# A minibinder for a colicin-like immunity protein

A tryptophan sits among acidic side chains on a largely helical face of the target, the self-protective colicin-like immunity protein from Lachnospiraceae. Every structure and outcome here is computed, and none is measured.

Target sequence: MQEYSRILIEQYCMTHRNTKKSKFLWDLVDLSYTMECEPEEWEALQLERYINQERNPELREALEDLDEFLFE

Starting binder, 88 residues: PDFEAELYQLLADFRKAHSQVRDASSGASPADYAKLFNAKNGFSGKLRAFEEILERGGSDEEAAAALAETFEAKERFEEVLEEVLRNN

Here is the predicted structure of the unmutated complex.
Amino acid sequence: MQEYSRILIEQYCMTHRNTKKSKFLWDLVDLSYTMECEPEEWEALQLERYINQERNPELREALEDLDEFLFE
Amino acid sequence: PDFEAELYQLLADFRKAHSQVRDASSGASPADYAKLFNAKNGFSGKLRAFEEILERGGSDEEAAAALAETFEAKERFEEVLEEVLRNN
């Protein structure tokens, strides 16, 4: 996973605080650093939903990178 | 030199650091936020490099150097965090 992708997702979360989306994405980025536990199927489904809804192409590509790293 | 044990401890340290960035930045000036975010990226960058060396089976000399660099980046992050908290 590219470090730029993590940084871009983290910046999004910091500018959109206190939403379910930002909390979810921050926790997945945290998991991508630590890998303390196996990612779960429901997390994959939710991330793909956010990818499909994302209209910013830079952020969508970063989310796709996260999806590929955690779930492929 | 149990490099795997050091890696697991540093991963736990980074998880704490990652949470501290989220918490501390909510009240920080833009300049302090940028410093803290950059220091966090410095720590994660060195940690990832150390992890990659262990995954590919790098020499003990490589691992020790990367470990030292990761500790230095962690220490710098902690210094920046303290400064940000003091300023806010």

That tryptophan, the target's Trp26, meets the binder's first helix, while the second helix lies across the target's Glu3, Ile7 and Glu10. Each variant makes swaps in the best binder so far, called the reference, and is compared with it.

1. Does S26D/K40V favour binding or disfavour it? It is predicted to disfavour it. The binder's Lys40, on the second helix, forms a salt bridge with target Glu10 and a hydrogen bond with target Tyr33, whereas its Ser26 only grazes target Arg17. Valine can make neither of lysine's bonds, a plausible cost, though the variant cannot be placed reliably on the target.

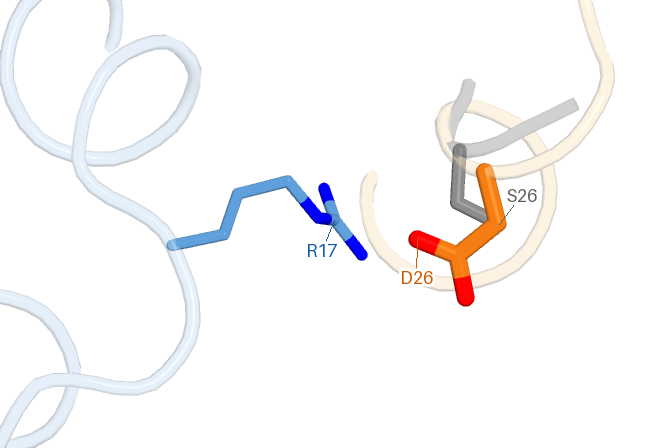
S26D near target Arg17, laid onto the reference pose, with the old side chain gray, the new one orange and target residues blue. In every panel, a dashed line is a polar contact in that particular model; some don't hold up in repeat predictions, and the text doesn't count them.

2. Would R15A/K40R bind better or worse than the reference? Worse, by prediction. On the binder's first helix, Arg15 pairs with the target's Asp30 and Glu36. Alanine removes that charge, while arginine at 40 keeps lysine's charge in a different shape. With no dependable model of the complex, either swap could be responsible.

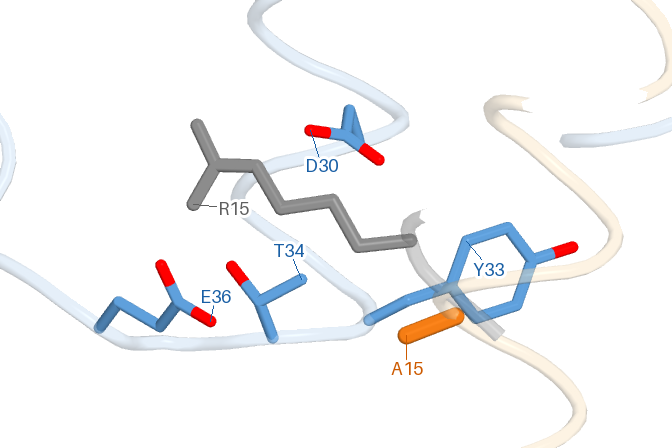
R15A beside target Asp30, Tyr33, Thr34 and Glu36.

3. Should K40L/R48S be a priority to make? No, predicted binding falls. Serine removes a positive charge close to the target's Arg6, which might be expected to help, but leucine cannot pair with target Glu10 as lysine does. That loss may dominate, although how this variant sits is uncertain.

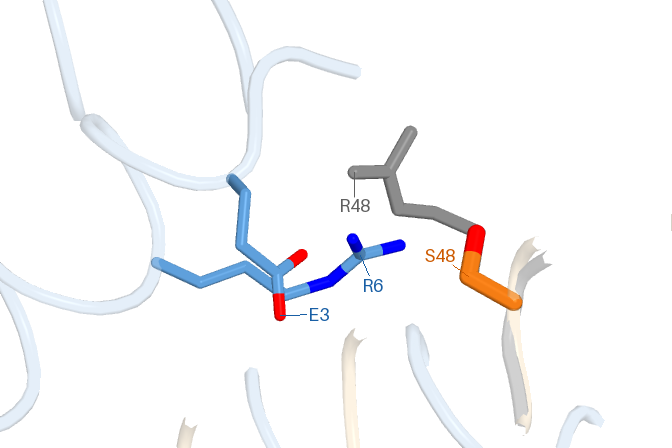
R48S laid onto the reference pose, near target Glu3 and Arg6.

4. How does H18W/S44K change binding? It erodes predicted binding. The binder's His18 hydrogen-bonds to the target's Glu10, Trp26 and Asp30, and binder Ser44 to target Glu3. Both replacements are larger and may fit these polar surroundings poorly, but no trustworthy structure emerges to confirm it.

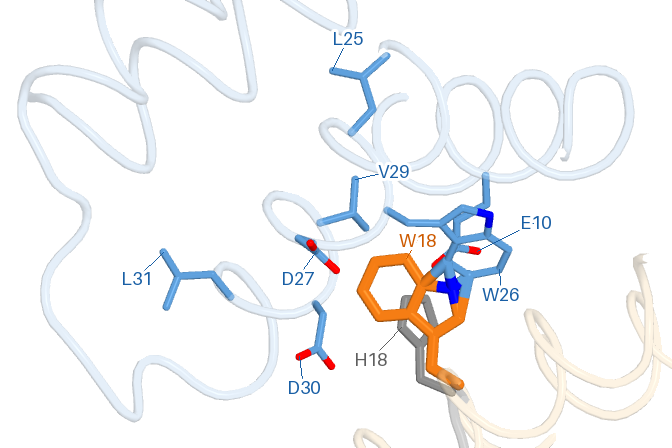
H18W among target residues including Glu10, Trp26 and Asp30.

5. Is A12R/R22W favourable or unfavourable for binding? It is strongly favourable in the prediction, and becomes the reference. The binder's Arg22 lies against target Trp26 and pairs with target Asp27. Tryptophan gives up that salt bridge but nestles among the target's Cys13, Met14, Arg17, Ser22, Lys23 and Trp26, adding a backbone hydrogen bond to Arg17. Binder position 12 goes from no steady contact to brushing target Glu36. Burial of the broad indole ring is the likelier explanation, though the swaps are not tested apart.

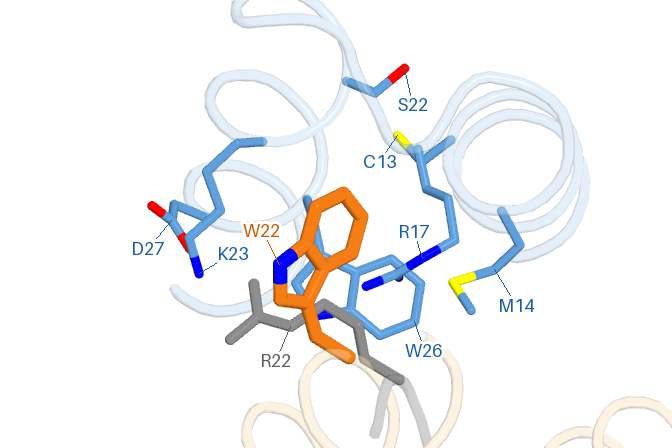
R22W with target Cys13, Met14, Arg17, Ser22, Lys23, Trp26 and Asp27.

6. If I order F14V/Y33A, should I expect better or worse binding? Far better, by computation, and both swaps are carried forward. Valine at binder position 14 still rests on the target's Tyr33, while shortening the binder's own Tyr33 nearly ends its contact with target Met14. Binder Arg15 gains contact with target Tyr33 and a hydrogen bond to target Thr34, and binder His18 settles against target Glu10. Although some contacts elsewhere disappear, the smaller side chains may let the helices seat better.

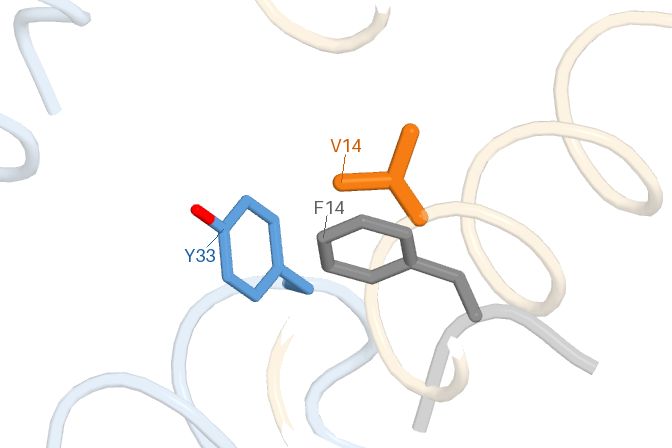
F14V against target Tyr33.

7. Does L11Q/R12H deserve priority? Not particularly; predicted binding is about the same, and the reference stays. Binder position 11 only skims the target's Tyr33 and Thr34 with either side chain. Binder Arg12 now has a salt bridge to target Glu36, which histidine trades for a hydrogen bond and contact with target Thr34, apparently an even exchange.

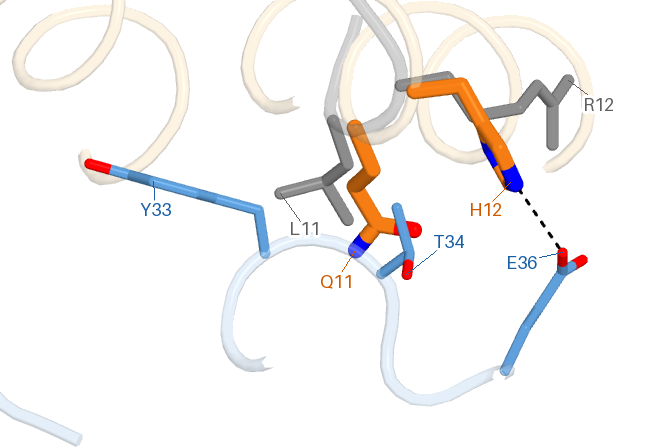
L11Q/R12H near target Tyr33, Thr34 and Glu36.

8. What does R15M/F37N do to binding? It sharply erodes modelled binding. The binder's Arg15 bridges to the target's Asp30 and Glu36 and hydrogen-bonds to its Thr34, whereas methionine merely leans on Thr34. On the second helix, replacing binder Phe37 with asparagine gives up packing against target Glu10 and Gln11. Both losses probably matter, despite a new hydrogen bond from binder Asn41 to target Glu10.

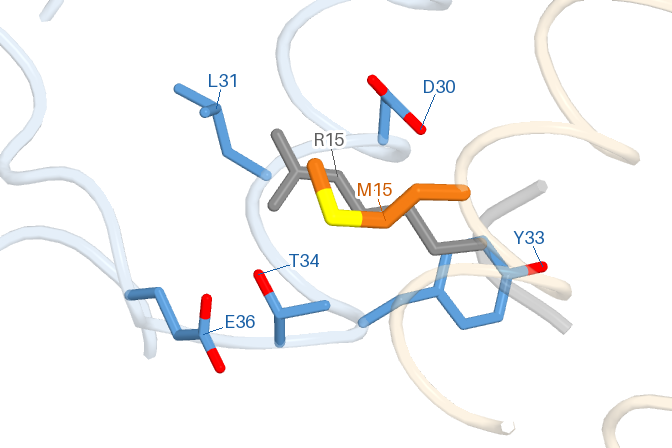
R15M facing target Asp30, Leu31, Tyr33, Thr34 and Glu36.

9. Does V14E/K40I help binding or hinder it? It is predicted to hinder it severely. Glutamate puts a charge where binder Val14 meets target Tyr33, and isoleucine cannot supply lysine's bonds to target Glu10 and Tyr33. This reasoning rests on the reference's contacts, since the variant finds no convincing bound arrangement.

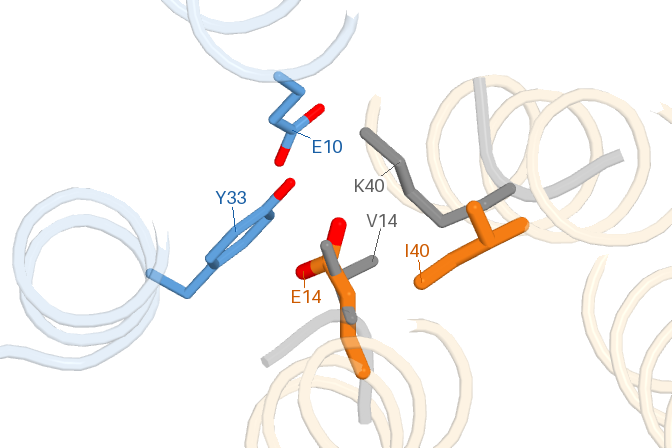
V14E/K40I with target Glu10 and Tyr33.

10. Is G45Y/R48Y a better or worse binder than the reference? Neither, as modelled, so it is set aside. The binder's Gly45 and Arg48 hardly reach target Glu3. Both tyrosines lie against it, and the one at 45 also meets target Ile7. The added contact brings no evident gain.

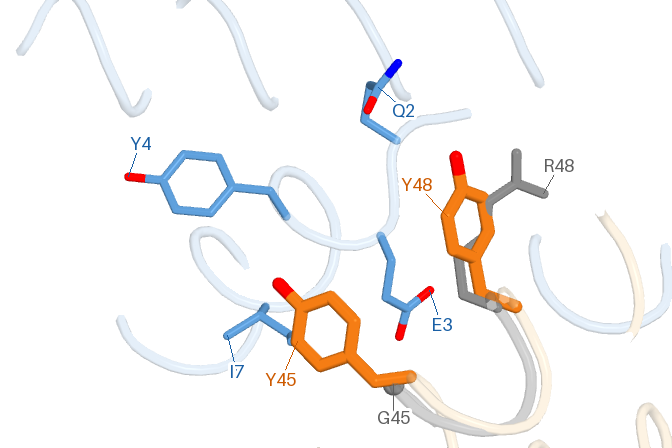
G45Y/R48Y beside target Gln2, Glu3, Tyr4 and Ile7.

11. Is there reason to prioritize Q9R/L11K? None in particular; expected binding is essentially unchanged, and the reference stands. Binder position 9 has no lasting target contact before or after, and lysine at 11 grazes target Tyr33 and Thr34 as leucine does. Both seem peripheral enough to accept a charge.

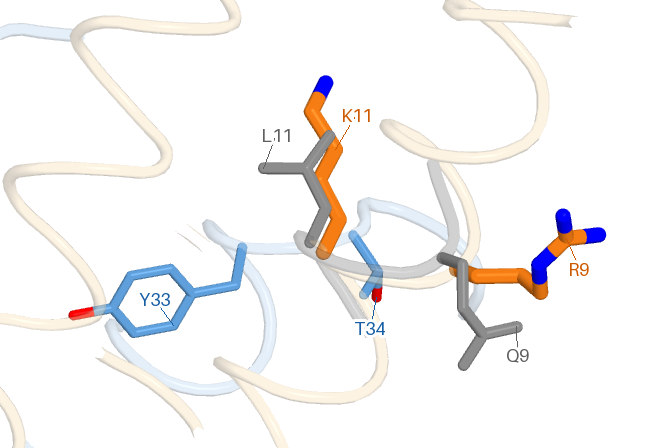
Q9R/L11K with target Tyr33 and Thr34.

12. How does F37L/R48G affect binding? It weakens it in the prediction. Leucine at 37 still touches the target's Glu10 and Gln11, and glycine at 48 loses only a faint contact with target Glu3, so the direct contacts explain little. Binder His18 also loses its hydrogen bond to the backbone of target Asp30, hinting at a shift in seating.

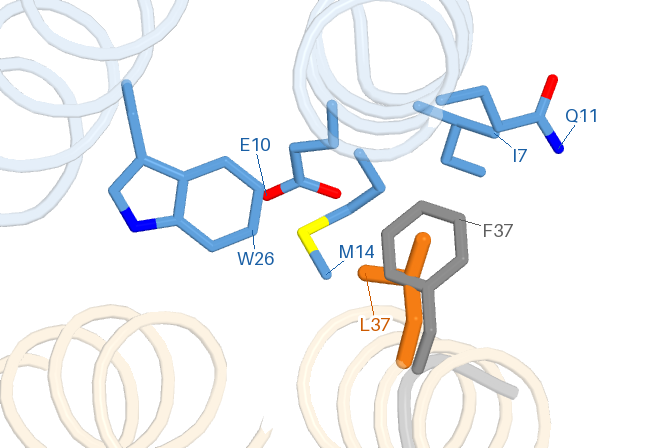
F37L among target Ile7, Glu10, Gln11, Met14 and Trp26.

13. Does R15P/R48N favour or disfavour binding? It heavily disfavours predicted binding. Proline touches target Thr34 but has none of arginine's salt bridges or hydrogen bonds, and it may distort the first helix. Consistent with that, binder His18 loses its bonds to the backbone of target Trp26 and Asp30. Binder position 48 remains at the fringe of target Glu3.

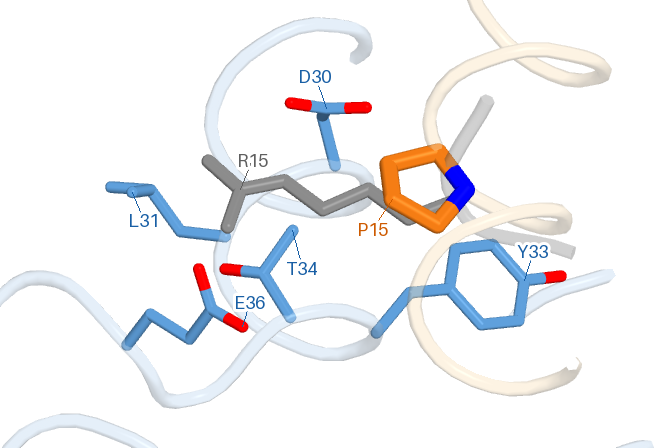
R15P opposite target Asp30, Leu31, Tyr33, Thr34 and Glu36.

14. Would ordering R12K/R15N get me a better binder or a worse one? A worse one; computed binding drops. Lysine keeps the charge at 12 but loses the salt bridge to target Glu36. Asparagine at 15, short and neutral, retains only contact with target Thr34. A new hydrogen bond from binder Ser19 to target Asp30 apparently cannot make up for the lost charge pairs.

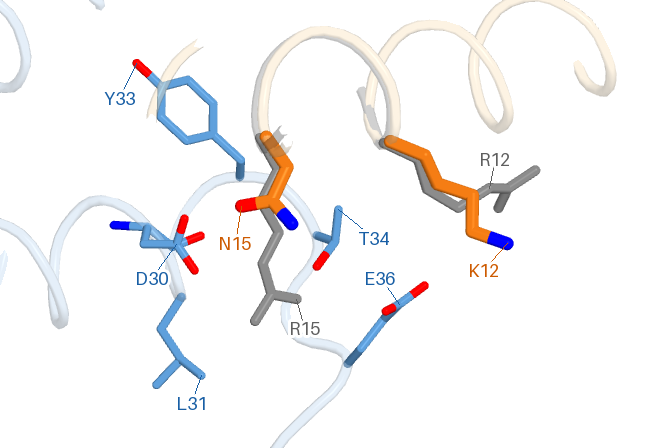
R12K/R15N near target residues including Asp30, Thr34 and Glu36.

15. Should K40F/S44R move up the list to make? No, modelled binding falls. Phenylalanine at 40 rests on target Tyr33 but forfeits lysine's polar bonds. Arginine at 44 takes up both of lysine's partners, target Glu10 and Tyr33, and bridges to target Glu3, which serine hydrogen-bonds. Supplying those bonds from another position seems not to be equivalent, perhaps because binder His18 loses its hold on the target's backbone.

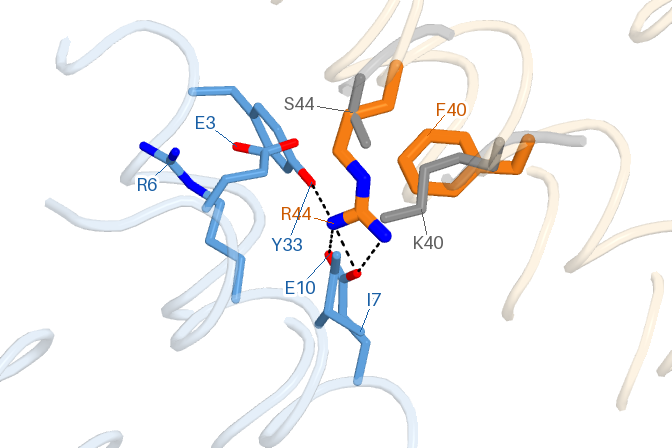
K40F/S44R with target Glu3, Arg6, Ile7, Glu10 and Tyr33.

16. What is the effect of L11K/V14F? It lowers predicted binding. Lysine at 11 now meets target Thr34, and phenylalanine, like valine, contacts target Tyr33. However, binder Arg15 loses its contact with that tyrosine and its hydrogen bond to target Thr34. Since L11K is tolerated in variant 11, the likelier cause is the larger ring at 14 crowding its neighbour.

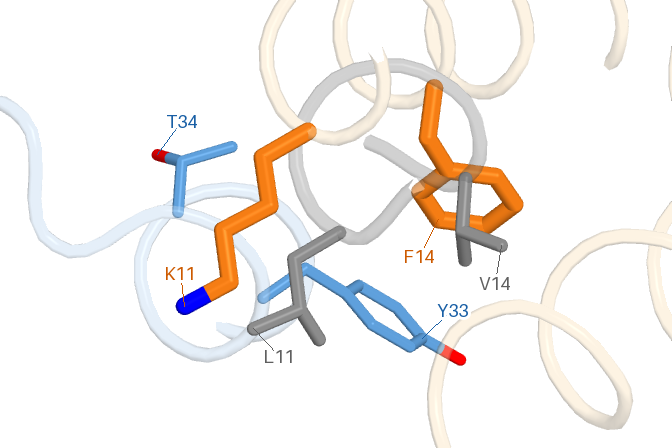
L11K/V14F against target Tyr33 and Thr34.

17. Does S26E/K40N work for binding or against it? Strongly against it, the prediction says. Neither new side chain keeps a steady hold on the target. At binder position 26 that costs only a glancing touch on target Arg17, but at 40 it removes the bonds to target Glu10 and Tyr33, probably the greater loss.

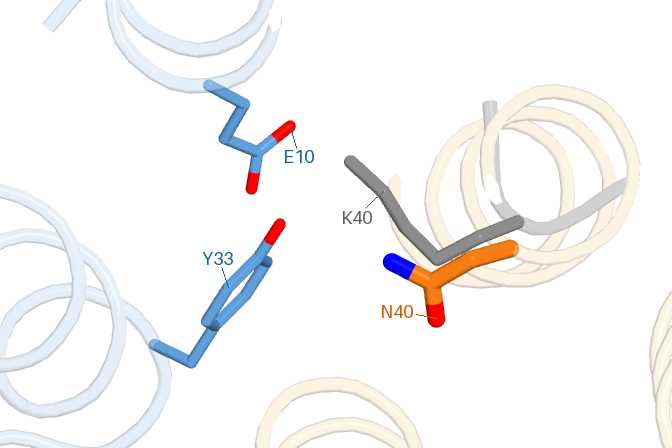
K40N near target Glu10 and Tyr33.

18. Should I expect L11F/S44Q to bind better or worse? Worse, according to the computation. Phenylalanine at 11 stays as marginal as leucine. Glutamine at 44 presses against target Glu3 and Tyr33, exchanging serine's hydrogen bond to the former for one to the latter, while binder Arg12 loses packing on target Glu36. Serine may simply fit better, but the contacts do not settle it.

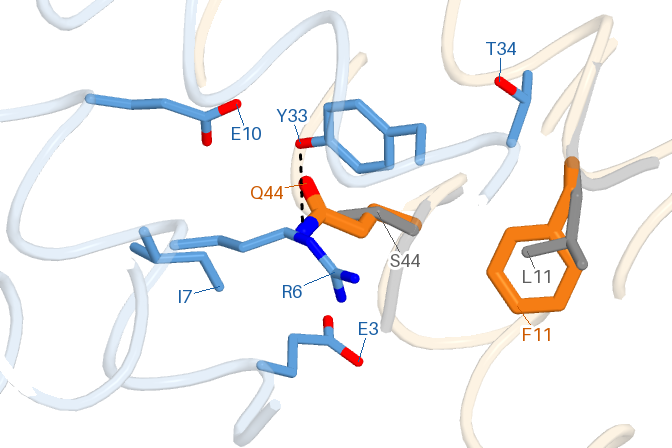
L11F/S44Q with target residues including Glu3, Tyr33 and Thr34.

19. Should N41V/R48D be prioritized? Yes, predicted binding rises, and it becomes the reference. Valine replaces asparagine against target Ile7, plausibly a better match for that nonpolar side chain. Binder Phe37 gains packing on target Trp26, and binder Lys40 on target Glu10. Aspartate at 48 lies against the like-charged target Glu3, which arginine only grazes, so its benefit is not obvious; neither swap is tested alone.

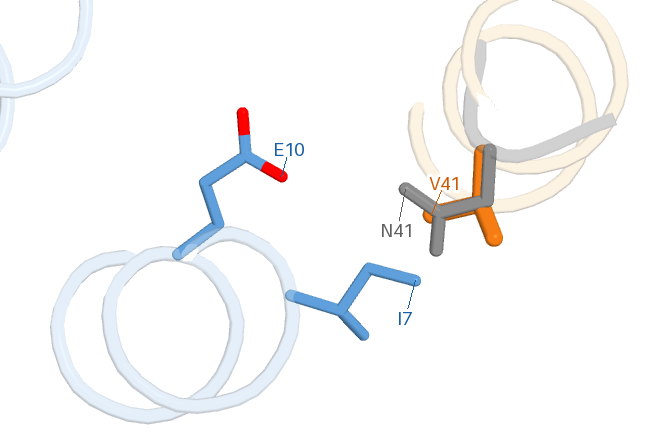
N41V beside target Ile7 and Glu10.

The best design overall carries A12R/F14V/R22W/Y33A/N41V/R48D. It is predicted to bind far better than the start, with a confidently modelled interface.

Final sequence: PDFEAELYQLLRDVRKAHSQVWDASSGASPADAAKLFNAKVGFSGKLDAFEEILERGGSDEEAAAALAETFEAKERFEEVLEEVLRNN

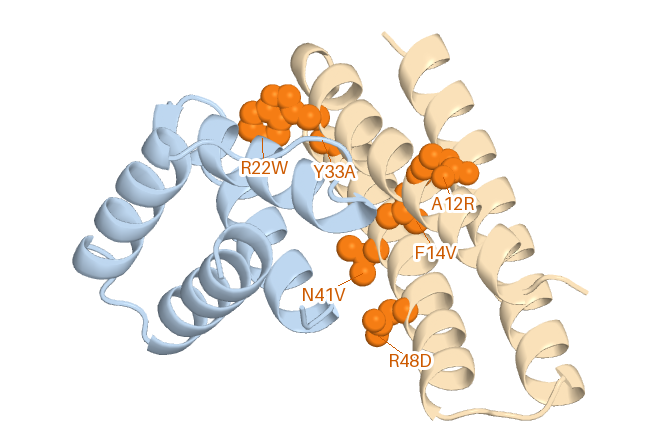
The final complex, with the target pale blue, the binder pale orange and side chains that differ from the start as orange spheres.

On the binder's first helix, the predictions favour tryptophan at 22, lodged between the target's Arg17 and Trp26, and histidine at 18, bonding to target Glu10, Trp26 and Asp30. They favour arginine at 15, long and charged enough to engage target Asp30 and Thr34, beside a compact nonpolar valine at 14 against target Tyr33. On the second helix they favour lysine at 40 for target Glu10 and Tyr33, phenylalanine at 37 across target Glu10 and Gln11, valine at 41 on target Ile7, and serine at 44 for target Glu3.

Because the swaps come in pairs, each preference is an inference, and the binder's Arg12, Ala33 and Asp48 may be contributors or passengers. Every variant that replaces binder Arg15 or Lys40 is predicted to bind worse. The predictions also argue against bulk or negative charge at binder position 14 and longer side chains at 44, and they show no reward for the changes tried at 9, 11 and 45.